# An antibody Fv against a GIY-YIG domain protein

Our target was a GIY-YIG domain-containing protein from Gammaproteobacteria. The site centred on a loop rich in glutamate and glycine, with an acidic patch beside it.

Target sequence: MIGTLEDLKDKIAEYCANYRHPDLEAFTLGPLYDLFPEQEGGTVGAEREWNQTWPSNGQAGVYAFLDSDGTLIYIGKSSMKSSVSARLNAYTRYGPEKNCKLKHDGWNVQPRYVFIIGVPRTTSFEAAALEEFLIREIPTSDNVNGI

Starting Fv: VH: EVQLQESGPSLVKPSQTLSLTCSVTGDSITSRGWSWIRKFPGNKLEYMGYILPNGKKKYHPSLKSRISITRDTSKNQYYLQLNSVTTEDTATYYCARQPLDYWGQGTSVTVSS VL: DIVLTQSPATLSVTPGDSVSLSCRASQSVGTNLHWYQQKSHESPRLLIKYASRLMSGIPSRFSGSGSGTDFTLSINSVETEDFGMYFCQQTNKSPSTFGGGTKLEIK

This is the structural model for those sequences.
């Protein structure tokens, strides 16, 4: 069964409880970001939207794309020498009215939202570990496709 | 199982406010977006607006000056208010869960003197 | 506003026939186009979301296709319970809009 935003948050909490030293600076979770605020529908309330600054802008981290139903499409990460914002800019571009357009047409399920987990700069290498843990633990619709 | 039920008056006089309630069972009003749609005589559907899980509201531009969608999380209900109604607001009103996969039965509202 | 034009307005068929219903958008809606059925005295029912994704519990004789501006709902071998109104809806740009509907009727 494909995971939800709640499943994602639960697994992040599990990772932190089981594998992170409690004295480390906490991850920054969200807020949820709506890529297509001009569209009707959507079942998950987002606190930020396209054309606003990405959550955790400039930080290393993990990002998850969600469909309009709030189900997980794809989980990815920034590397230590990049940022979540740089990765997300590679997936997106401006359309004619400065609306969001996706650069890739290979999506099996249309993205609506992105959820970002900011990893503290002092432990930026954890982005890779967190991403791999989440991909192993949570079914998504598209991660098997290597986007 | 998710169920929605509209309730409110079936007859409203022009210039008055139409107030409708949607009672929701089988799902939390804060877990999803919730919409109001109306169907005019002649089978024309209009998407009136919705309320999101975080409480943010979005309204059809033509209605924005007269529409209000609110909710009461303790009663698991959400509401439509449409001010200054005219005979052109005569329609069947539906509440629905986004992405419009569950609908109420609809309530027929006539605006007439 | 994006206008959705459905054709034909009325389609009279015999059970067992296969039919196609058209929905044309005044500008591209990508795949943000959904199909509903409404039978007499009932609420609308979501059949297909995102142009081609069949909803759970909907018979496999229903299918959808298209992207951009031209969309089709197909019904293989119409059954008596399929008669009623069919609407398309776009959610690509606010305000969301519906087509005027196609009435599928017997004979």
């Amino acid at each position: 069964m494909i995971g939800t935003l709640e499943d994602l948050k639960d697994k992040i909490a599990e990772y932190c409880a089981n594998y992170r030293h409690p004295d480390l600076e906490a991850f920054t979770l969200g807020p949820l970001y709506d890529l297509f605020p001009e569209q009707e529908g959507g079942t998950v309330g987002a606190e930020r939207e396209w054309n606003q600054t990405w959550p955790s802008n400039g930080q290393a981290g993990v990002y998850a794309f969600l469909d309009s139903d709030g189900t997980l499409i794809y989980i990815g990460k920034s590397s230590m020498k990049s940022s979540v914002s740089a990765r997300l800019n590679a997936y997106t571009r401006y359309g004619p009215e400065k609306n969001c357009k996706l650069k890739h047409d290979g999506w099996n399920v249309q993205p609506r939202y992105v959820f970002i987990i900011g990893v503290p700069r002092t432990t930026s290498f954890e982005a890779a570990a967190l991403e791999e843990f989440l991909i192993r633990e949570i079914p998504t619709s598209d991660n098997v496709n290597g986007i | 199982e998710v169920q929605l039920q509209e309730s409110g008056p079936s007859l409203v006089k022009p210039s008055q406010t139409l107030s409708l309630t949607c009672s929701v069972t089988g799902d939390s009003i804060t877990s999803r977006g919730w919409s109001w749609i109306r169907k005019f005589p002649g089978n024309k559907l209009e998407y009136m607006g919705y309320i999101l899980p975080n409480g943010k509201k979005k309204y059809h531009p033509s209605l924005k000056s007269r529409i209000s969608i609110t909710r009461d999380t303790s009663k698991n209900q959400y509401y439509l208010q449409l001010n200054s109604v005219t005979t052109e607001d005569t329609a069947t009103y539906y509440c629905a869960r986004q992405p419009l996969d569950y609908w109420g039965q609809g309530t027929s509202v006539t605006v007439s003197s | 506003d994006i206008v959705l034009t459905q054709s034909p307005a009325t389609l009279s068929v015999t059970p067992g026939d296969s039919v196609s219903l058209s929905c044309r958008a005044s500008q591209s809606v990508g795949t943000n186009l959904h199909w509903y059925q409404q039978k007499s005295h009932e609420s609308p029912r979501l059949l297909i979301k995102y142009a081609s994704r069949l909803m759970s519990g909907i018979p496999s004789r229903f299918s959808g296709s298209g992207s951009g501006t031209d969309f089709t709902l197909s019904i293989n071998s119409v059954e008596t319970e399929d008669f009623g109104m069919y609407f398309c809806q776009q959610t690509n740009k606010s305000p969301s809009t519906f087509g005027g509907g196609t009435k599928l009727e017997i004979k």

Numbering runs sequentially along each chain. Antibody residues carry HC (heavy chain) or LC (light chain), and unlabelled residues are the target's. Every structure and binding verdict here came from computation, not measurement. Each round was compared with the template, the best design so far.

## 1. LC N32S + LC S96I

LC Asn32 grazed Gln39, while LC Ser96, in CDR-L3, packed against Glu40. Following these changes, the target was predicted to be bound far worse. No reliable pose emerged. A branched hydrophobe may have crowded Glu40, though either change could have been responsible.

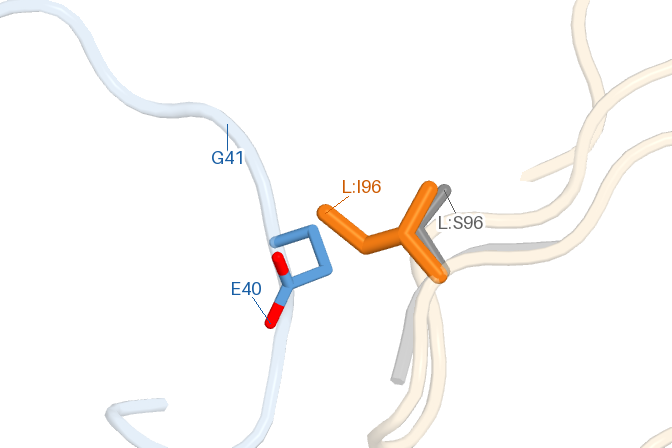
LC S96I overlaid on the template's pose near Glu40 and Gly41, with the old side chain gray, the new one orange and the target blue. Here and below, any dashes link polar atoms that lie close in one sampled model; the text counts only contacts that most of the models share.

## 2. HC Y50N + LC S94N

HC Tyr50 brushed Gln39 through Gly41, and LC Ser94 hydrogen-bonded to Glu40 and the Glu38 backbone. This variant was predicted to be strongly affinity-lowering. It could not be placed confidently, perhaps because two supports for the same loop were altered together.

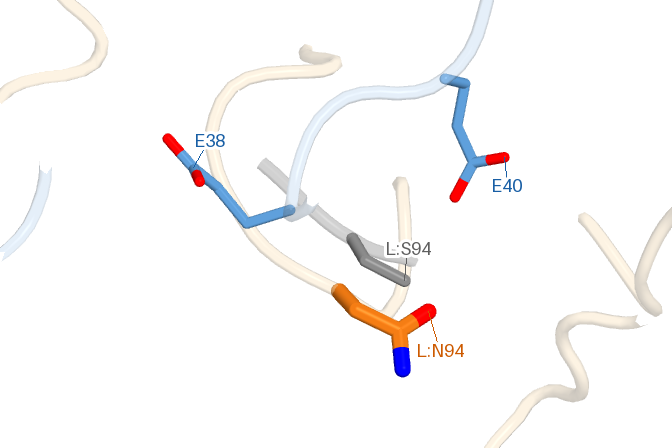
LC S94N beside Glu38 and Glu40.

## 3. HC L52D

HC Leu52, in CDR-H2, rested against Gly45. With aspartate in place, predicted binding rose, and this became the template.

HC Asp52 hardly reached Gly45. However, HC Lys58 gained a hydrogen bond to the Gln39 backbone and LC Ser96 a backbone bond to Glu40, while HC Asn54 lost its bond to Ala46. The smaller, polar side chain may have let the loop settle differently.

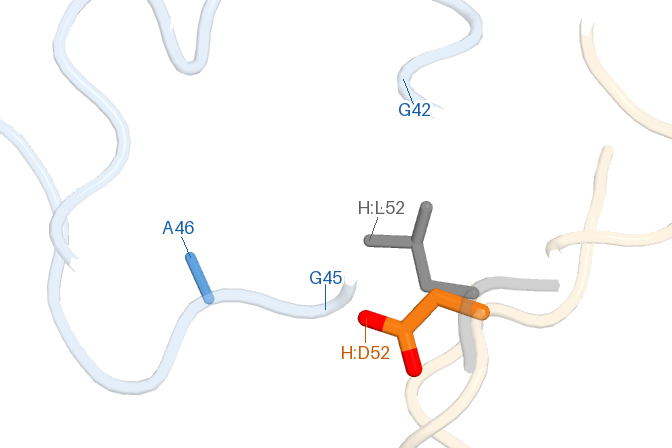
HC L52D near Gly42, Gly45 and Ala46.

## 4. LC Y50W + LC N92K

LC Tyr50 packed against Ser68, and LC Asn92 skimmed Glu38 and Gln39. Following these changes, modelled binding was far worse, with no dependable pose. Tryptophan's bulk may have been a problem, but its effect could not be separated from the lysine's.

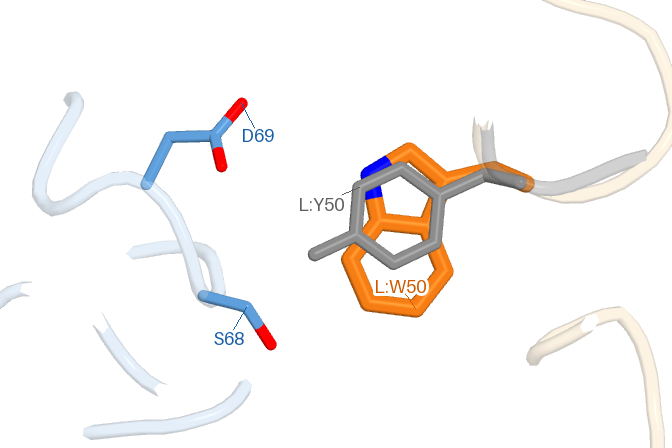
LC Y50W overlaid on the template's pose near Ser68 and Asp69.

## 5. HC W34R + LC L54S

Neither HC Trp34, in CDR-H1, nor LC Leu54, in CDR-L2, had steady contact with the target. The variant was predicted to be affinity-enhancing, and both changes joined the template.

The new residues made no steady contact either. But HC Gly33 now formed backbone-to-backbone hydrogen bonds with Gly42 and Thr43, and HC Tyr50 packed against Gly42. HC Lys58 lost its bond to Gln39, and LC Ser94 lost bonds to Glu38 and Glu40, though it kept a backbone pairing with Glu38. The benefit was presumably indirect, perhaps a repositioned CDR-H1, and neither change could be credited alone.

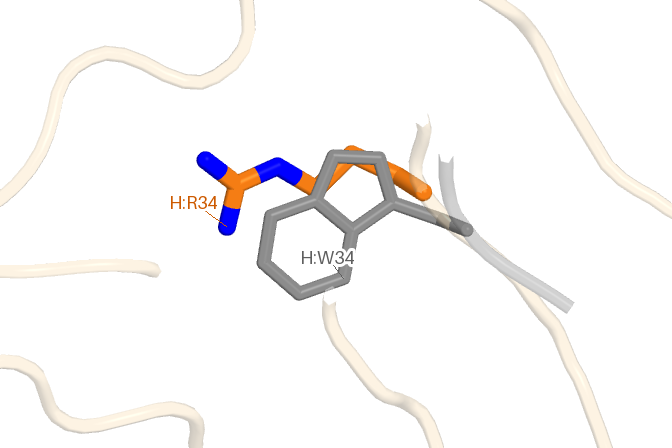
HC W34R, with no target residue close enough to draw.

## 6. HC K58R + LC K93G

HC Lys58 lay lightly against Pro37, Gln39 and Glu40, and LC Lys93 against Glu38 through Glu40. With both changes in place, computed binding fell.

HC Arg58 hydrogen-bonded to the Pro37 and Gln39 backbones, and LC Gly93 stayed peripheral, but HC Gln98 lost a bond to Thr43. That loss, or removing a positive charge near glutamates, may have outweighed the new bonds.

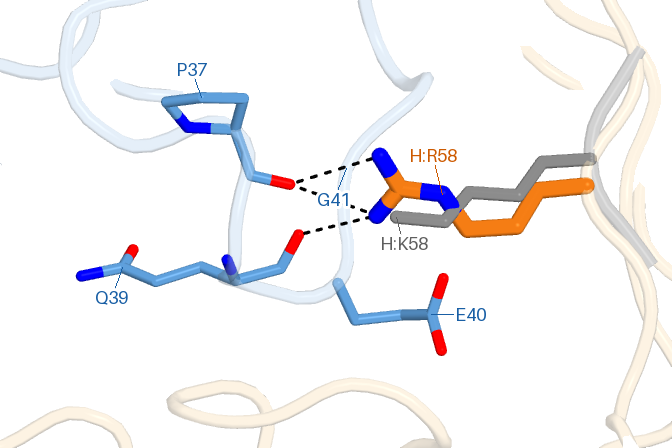
HC K58R beside Pro37, Gln39, Glu40 and Gly41.

## 7. HC Y50P + HC P99D

HC Tyr50 covered Gly41 and Gly42, while HC Pro99, in CDR-H3, packed against Asp69. Following these changes, the target was expected to be bound far worse.

HC Pro50 only grazed Glu40, and HC Asp99 met Thr43 but brought its negative charge close to Asp69. HC Gly33 lost both backbone bonds. Repulsion and the missing ring were both plausible causes, and a new salt bridge from HC Lys58 to Glu40 did not compensate.

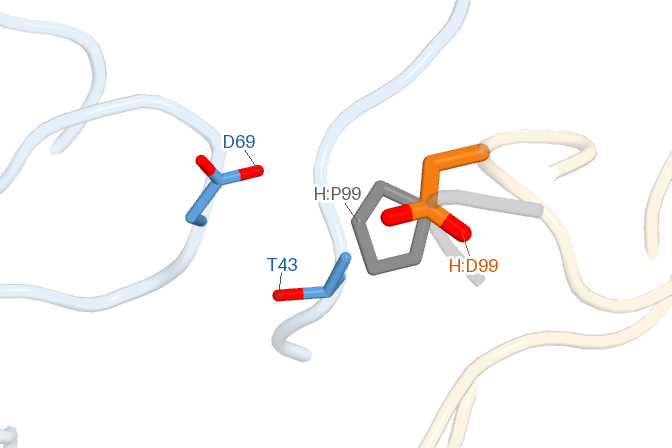
HC P99D near Thr43 and Asp69.

## 8. LC N92Y + LC S94N

LC Asn92 sat loosely by Glu38 and Gln39, and LC Ser94 paired its backbone with that of Glu38. The variant came out as affinity-lowering in the prediction. Both replacements made only glancing contacts, and the backbone bond disappeared, which may explain the decline.

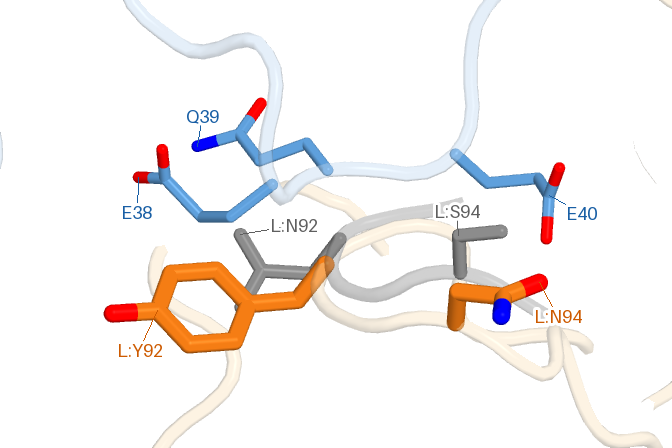
LC S94N and LC N92Y beside Glu38, Gln39 and Glu40.

## 9. HC N54Y

HC Asn54 packed against Gly45 and hydrogen-bonded to its backbone. With tyrosine in place, predicted binding dropped. The ring kept the packing but lost the bond, suggesting that a compact amide better suited this exposed backbone.

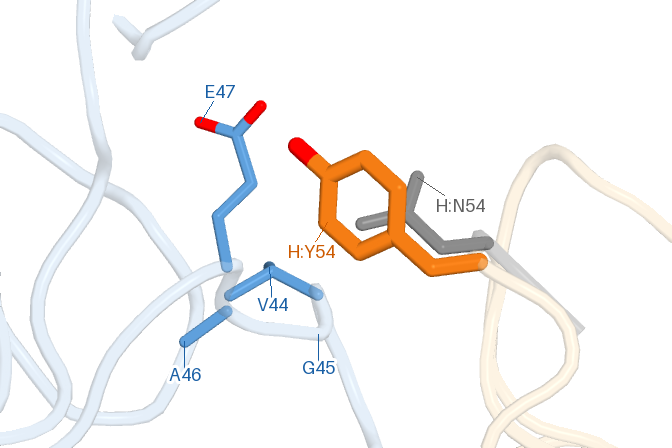
HC N54Y near Val44, Gly45, Ala46 and Glu47.

## 10. LC S96N

LC Ser96 packed against Glu40 and bonded to it through its own backbone. Following this change, the target was predicted to be bound far worse.

LC Asn96 still packed and hydrogen-bonded there. Yet HC Gly33 and HC Asp52 lost contacts with Gly42, and HC Tyr50 with Gly41. The larger side chain probably nudged the loop away from the heavy chain, which would fit the isoleucine result too.

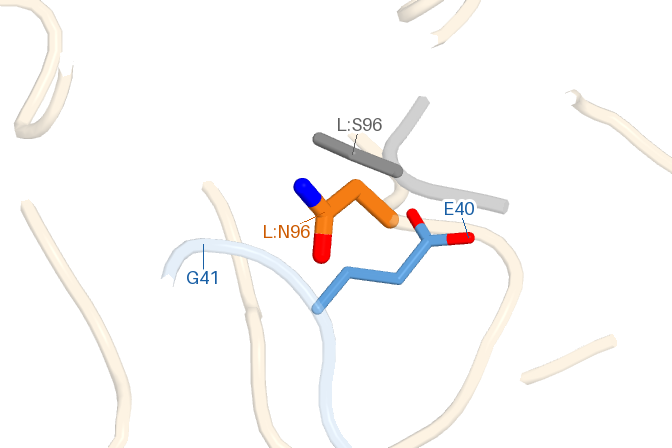
LC S96N beside Glu40 and Gly41.

## 11. LC Y50I

LC Tyr50 packed against Ser68 and Asp69 and hydrogen-bonded to the latter. The variant was predicted to be affinity-preserving, and the template stayed. LC Ile50 had no steady target contact, so the tyrosine's interactions were apparently dispensable.

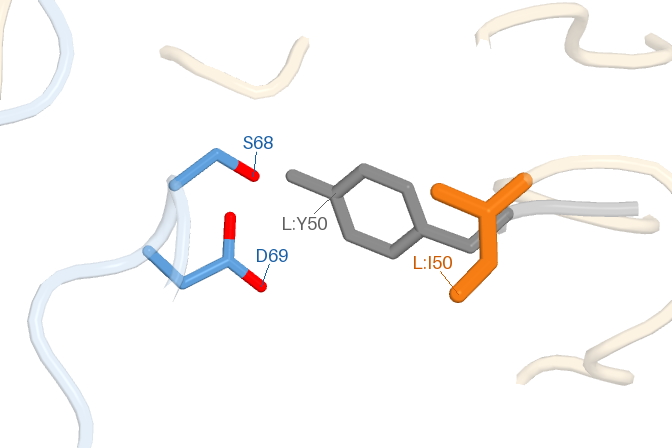
LC Y50I near Ser68 and Asp69.

## 12. LC N92D + LC K93G

LC Asn92 and LC Lys93 both lay at the fringe of Glu38 and Gln39, the lysine also skimming Glu40. With these changes in place, modelled binding fell sharply, leaving no trustworthy pose. Adding an acid while removing a base probably made CDR-L3 too negative for these glutamates.

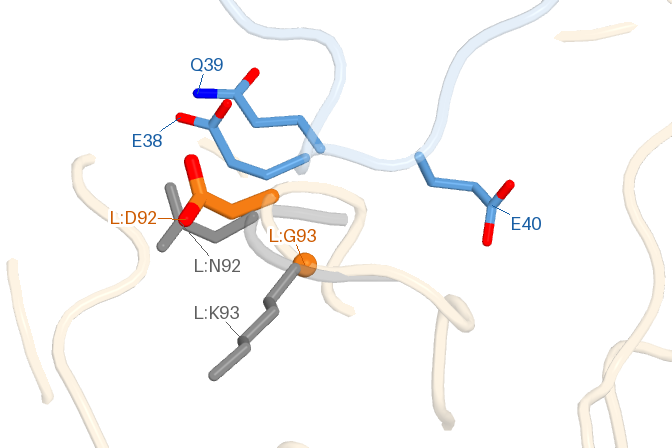
LC N92D and LC K93G overlaid on the template's pose near Glu38, Gln39 and Glu40.

## 13. HC G33D

HC Gly33 held Gly42 and Thr43 backbone to backbone. Following this change, predicted binding was far worse, and no convincing pose was found. So close an approach probably left no room for a side chain, particularly a charged one.

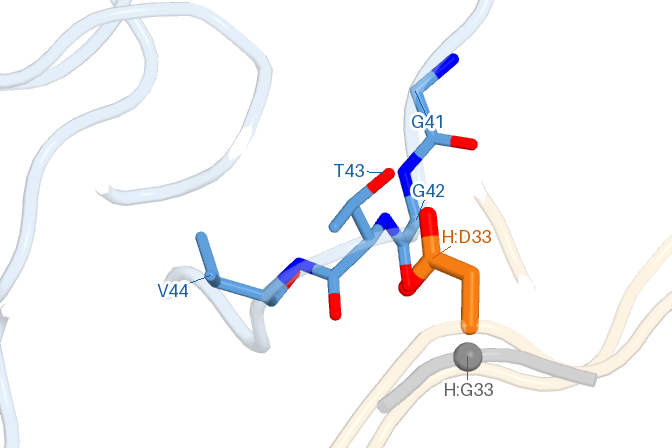
HC G33D overlaid on the template's pose near Gly41 through Val44.

## 14. HC P99A + LC Y50F

HC Pro99 and LC Tyr50 both packed against Asp69, with the tyrosine also bonding to it and touching Ser68. The variant was computed to be strongly affinity-lowering.

Both replacements made only faint contacts, and HC Gln98 lost a bond to Thr43, although LC Ser94 regained one to Glu40. Since isoleucine had been tolerated at LC 50, suspicion fell on losing proline's rigidity in CDR-H3, though that change was not isolated.

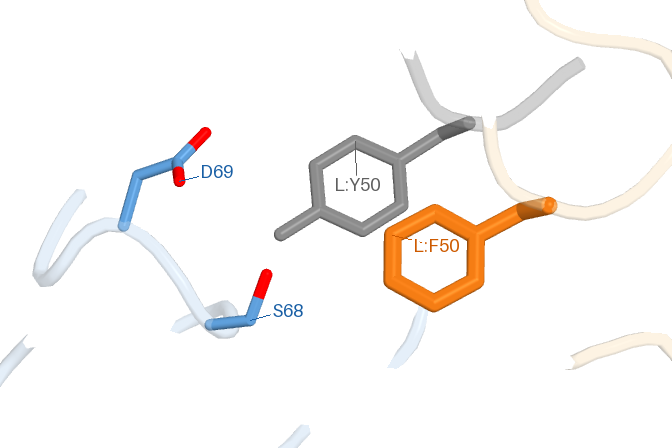
LC Y50F near Ser68 and Asp69.

## 15. LC S94E + LC P95R

LC Ser94 shared a backbone bond with Glu38, and LC Pro95 just reached Glu40. With both changes in place, expected binding fell steeply, and the pose became uncertain. The new glutamate may have repelled the target's, or CDR-L3 may have lost its shape without proline.

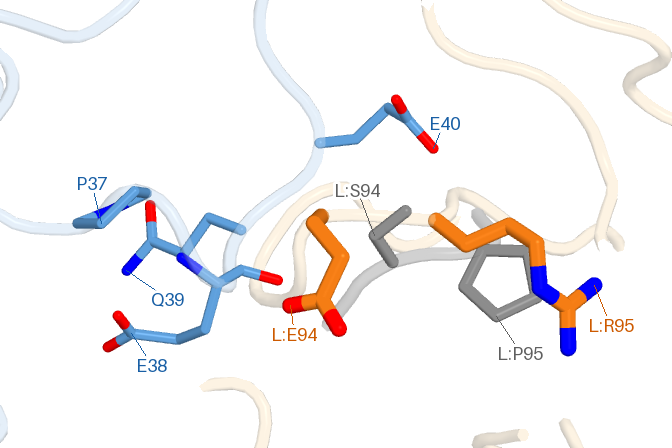
LC S94E and LC P95R overlaid on the template's pose near Pro37 through Glu40.

## 16. LC Y50H + LC T91K

LC Tyr50 contacted Ser68 and Asp69, while LC Thr91 packed against Glu40 and paired with its backbone. Following these changes, the target was predicted to be bound about as well as by the template, which was kept.

LC His50 hydrogen-bonded to Ser68 and Asp69. LC Lys91 preserved both Glu40 contacts, plausibly because a backbone bond can survive a side-chain swap. New bonds from LC Asn32 and LC Asn92 to Gln39 brought no clear gain.

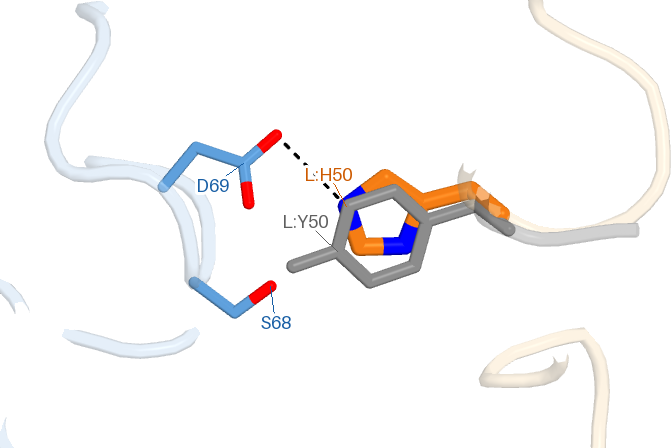
LC Y50H beside Ser68 and Asp69.

## What the target wanted

The best design came from round 5 and carried HC W34R + HC L52D + LC L54S. It was predicted to bind far better than the starting Fv, with a confidently modelled interface.

Final Fv: VH: EVQLQESGPSLVKPSQTLSLTCSVTGDSITSRGRSWIRKFPGNKLEYMGYIDPNGKKKYHPSLKSRISITRDTSKNQYYLQLNSVTTEDTATYYCARQPLDYWGQGTSVTVSS VL: DIVLTQSPATLSVTPGDSVSLSCRASQSVGTNLHWYQQKSHESPRLLIKYASRSMSGIPSRFSGSGSGTDFTLSINSVETEDFGMYFCQQTNKSPSTFGGGTKLEIK

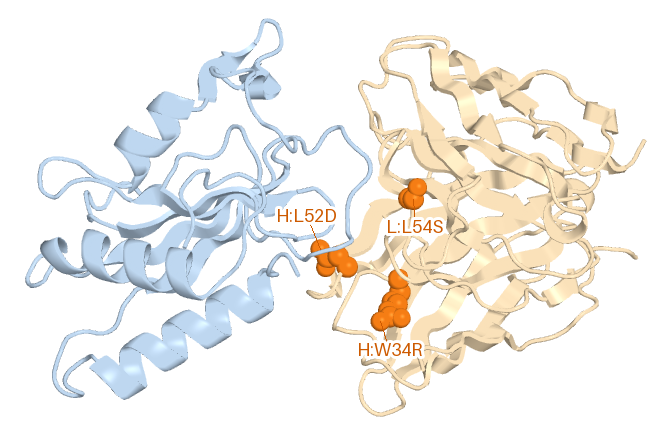
The final complex, with the target pale blue, the binder pale orange and the side chains that differ from the start as orange spheres.

The predictions favored a close fit to the target loop's backbone. On the heavy chain, that meant glycine at HC 33, the ring of HC Tyr50 over Gly41 and Gly42, aspartate over leucine at HC 52, and amides at HC 54 and HC 98 to bond along Gly41 through Gly45. On the light chain, LC Thr91 and the small LC Ser94 and LC Ser96 held Glu38 and Glu40.

At the acidic patch, LC Lys49 and LC Arg53 formed salt bridges with Asp69 and Asp67, respectively, and HC Pro99 packed against Asp69. LC 50 was more forgiving, accepting isoleucine or, alongside LC T91K, histidine.

The predictions argued against enlarging HC 33, HC 54 or LC 96. More tentatively, since the changes came in pairs, they disfavored replacing LC Ser94 or the CDR3 prolines, and placing acids near Glu38, Glu40 or Asp69. Extra hydrogen bonds were no guarantee of improvement when the grip on the central loop weakened.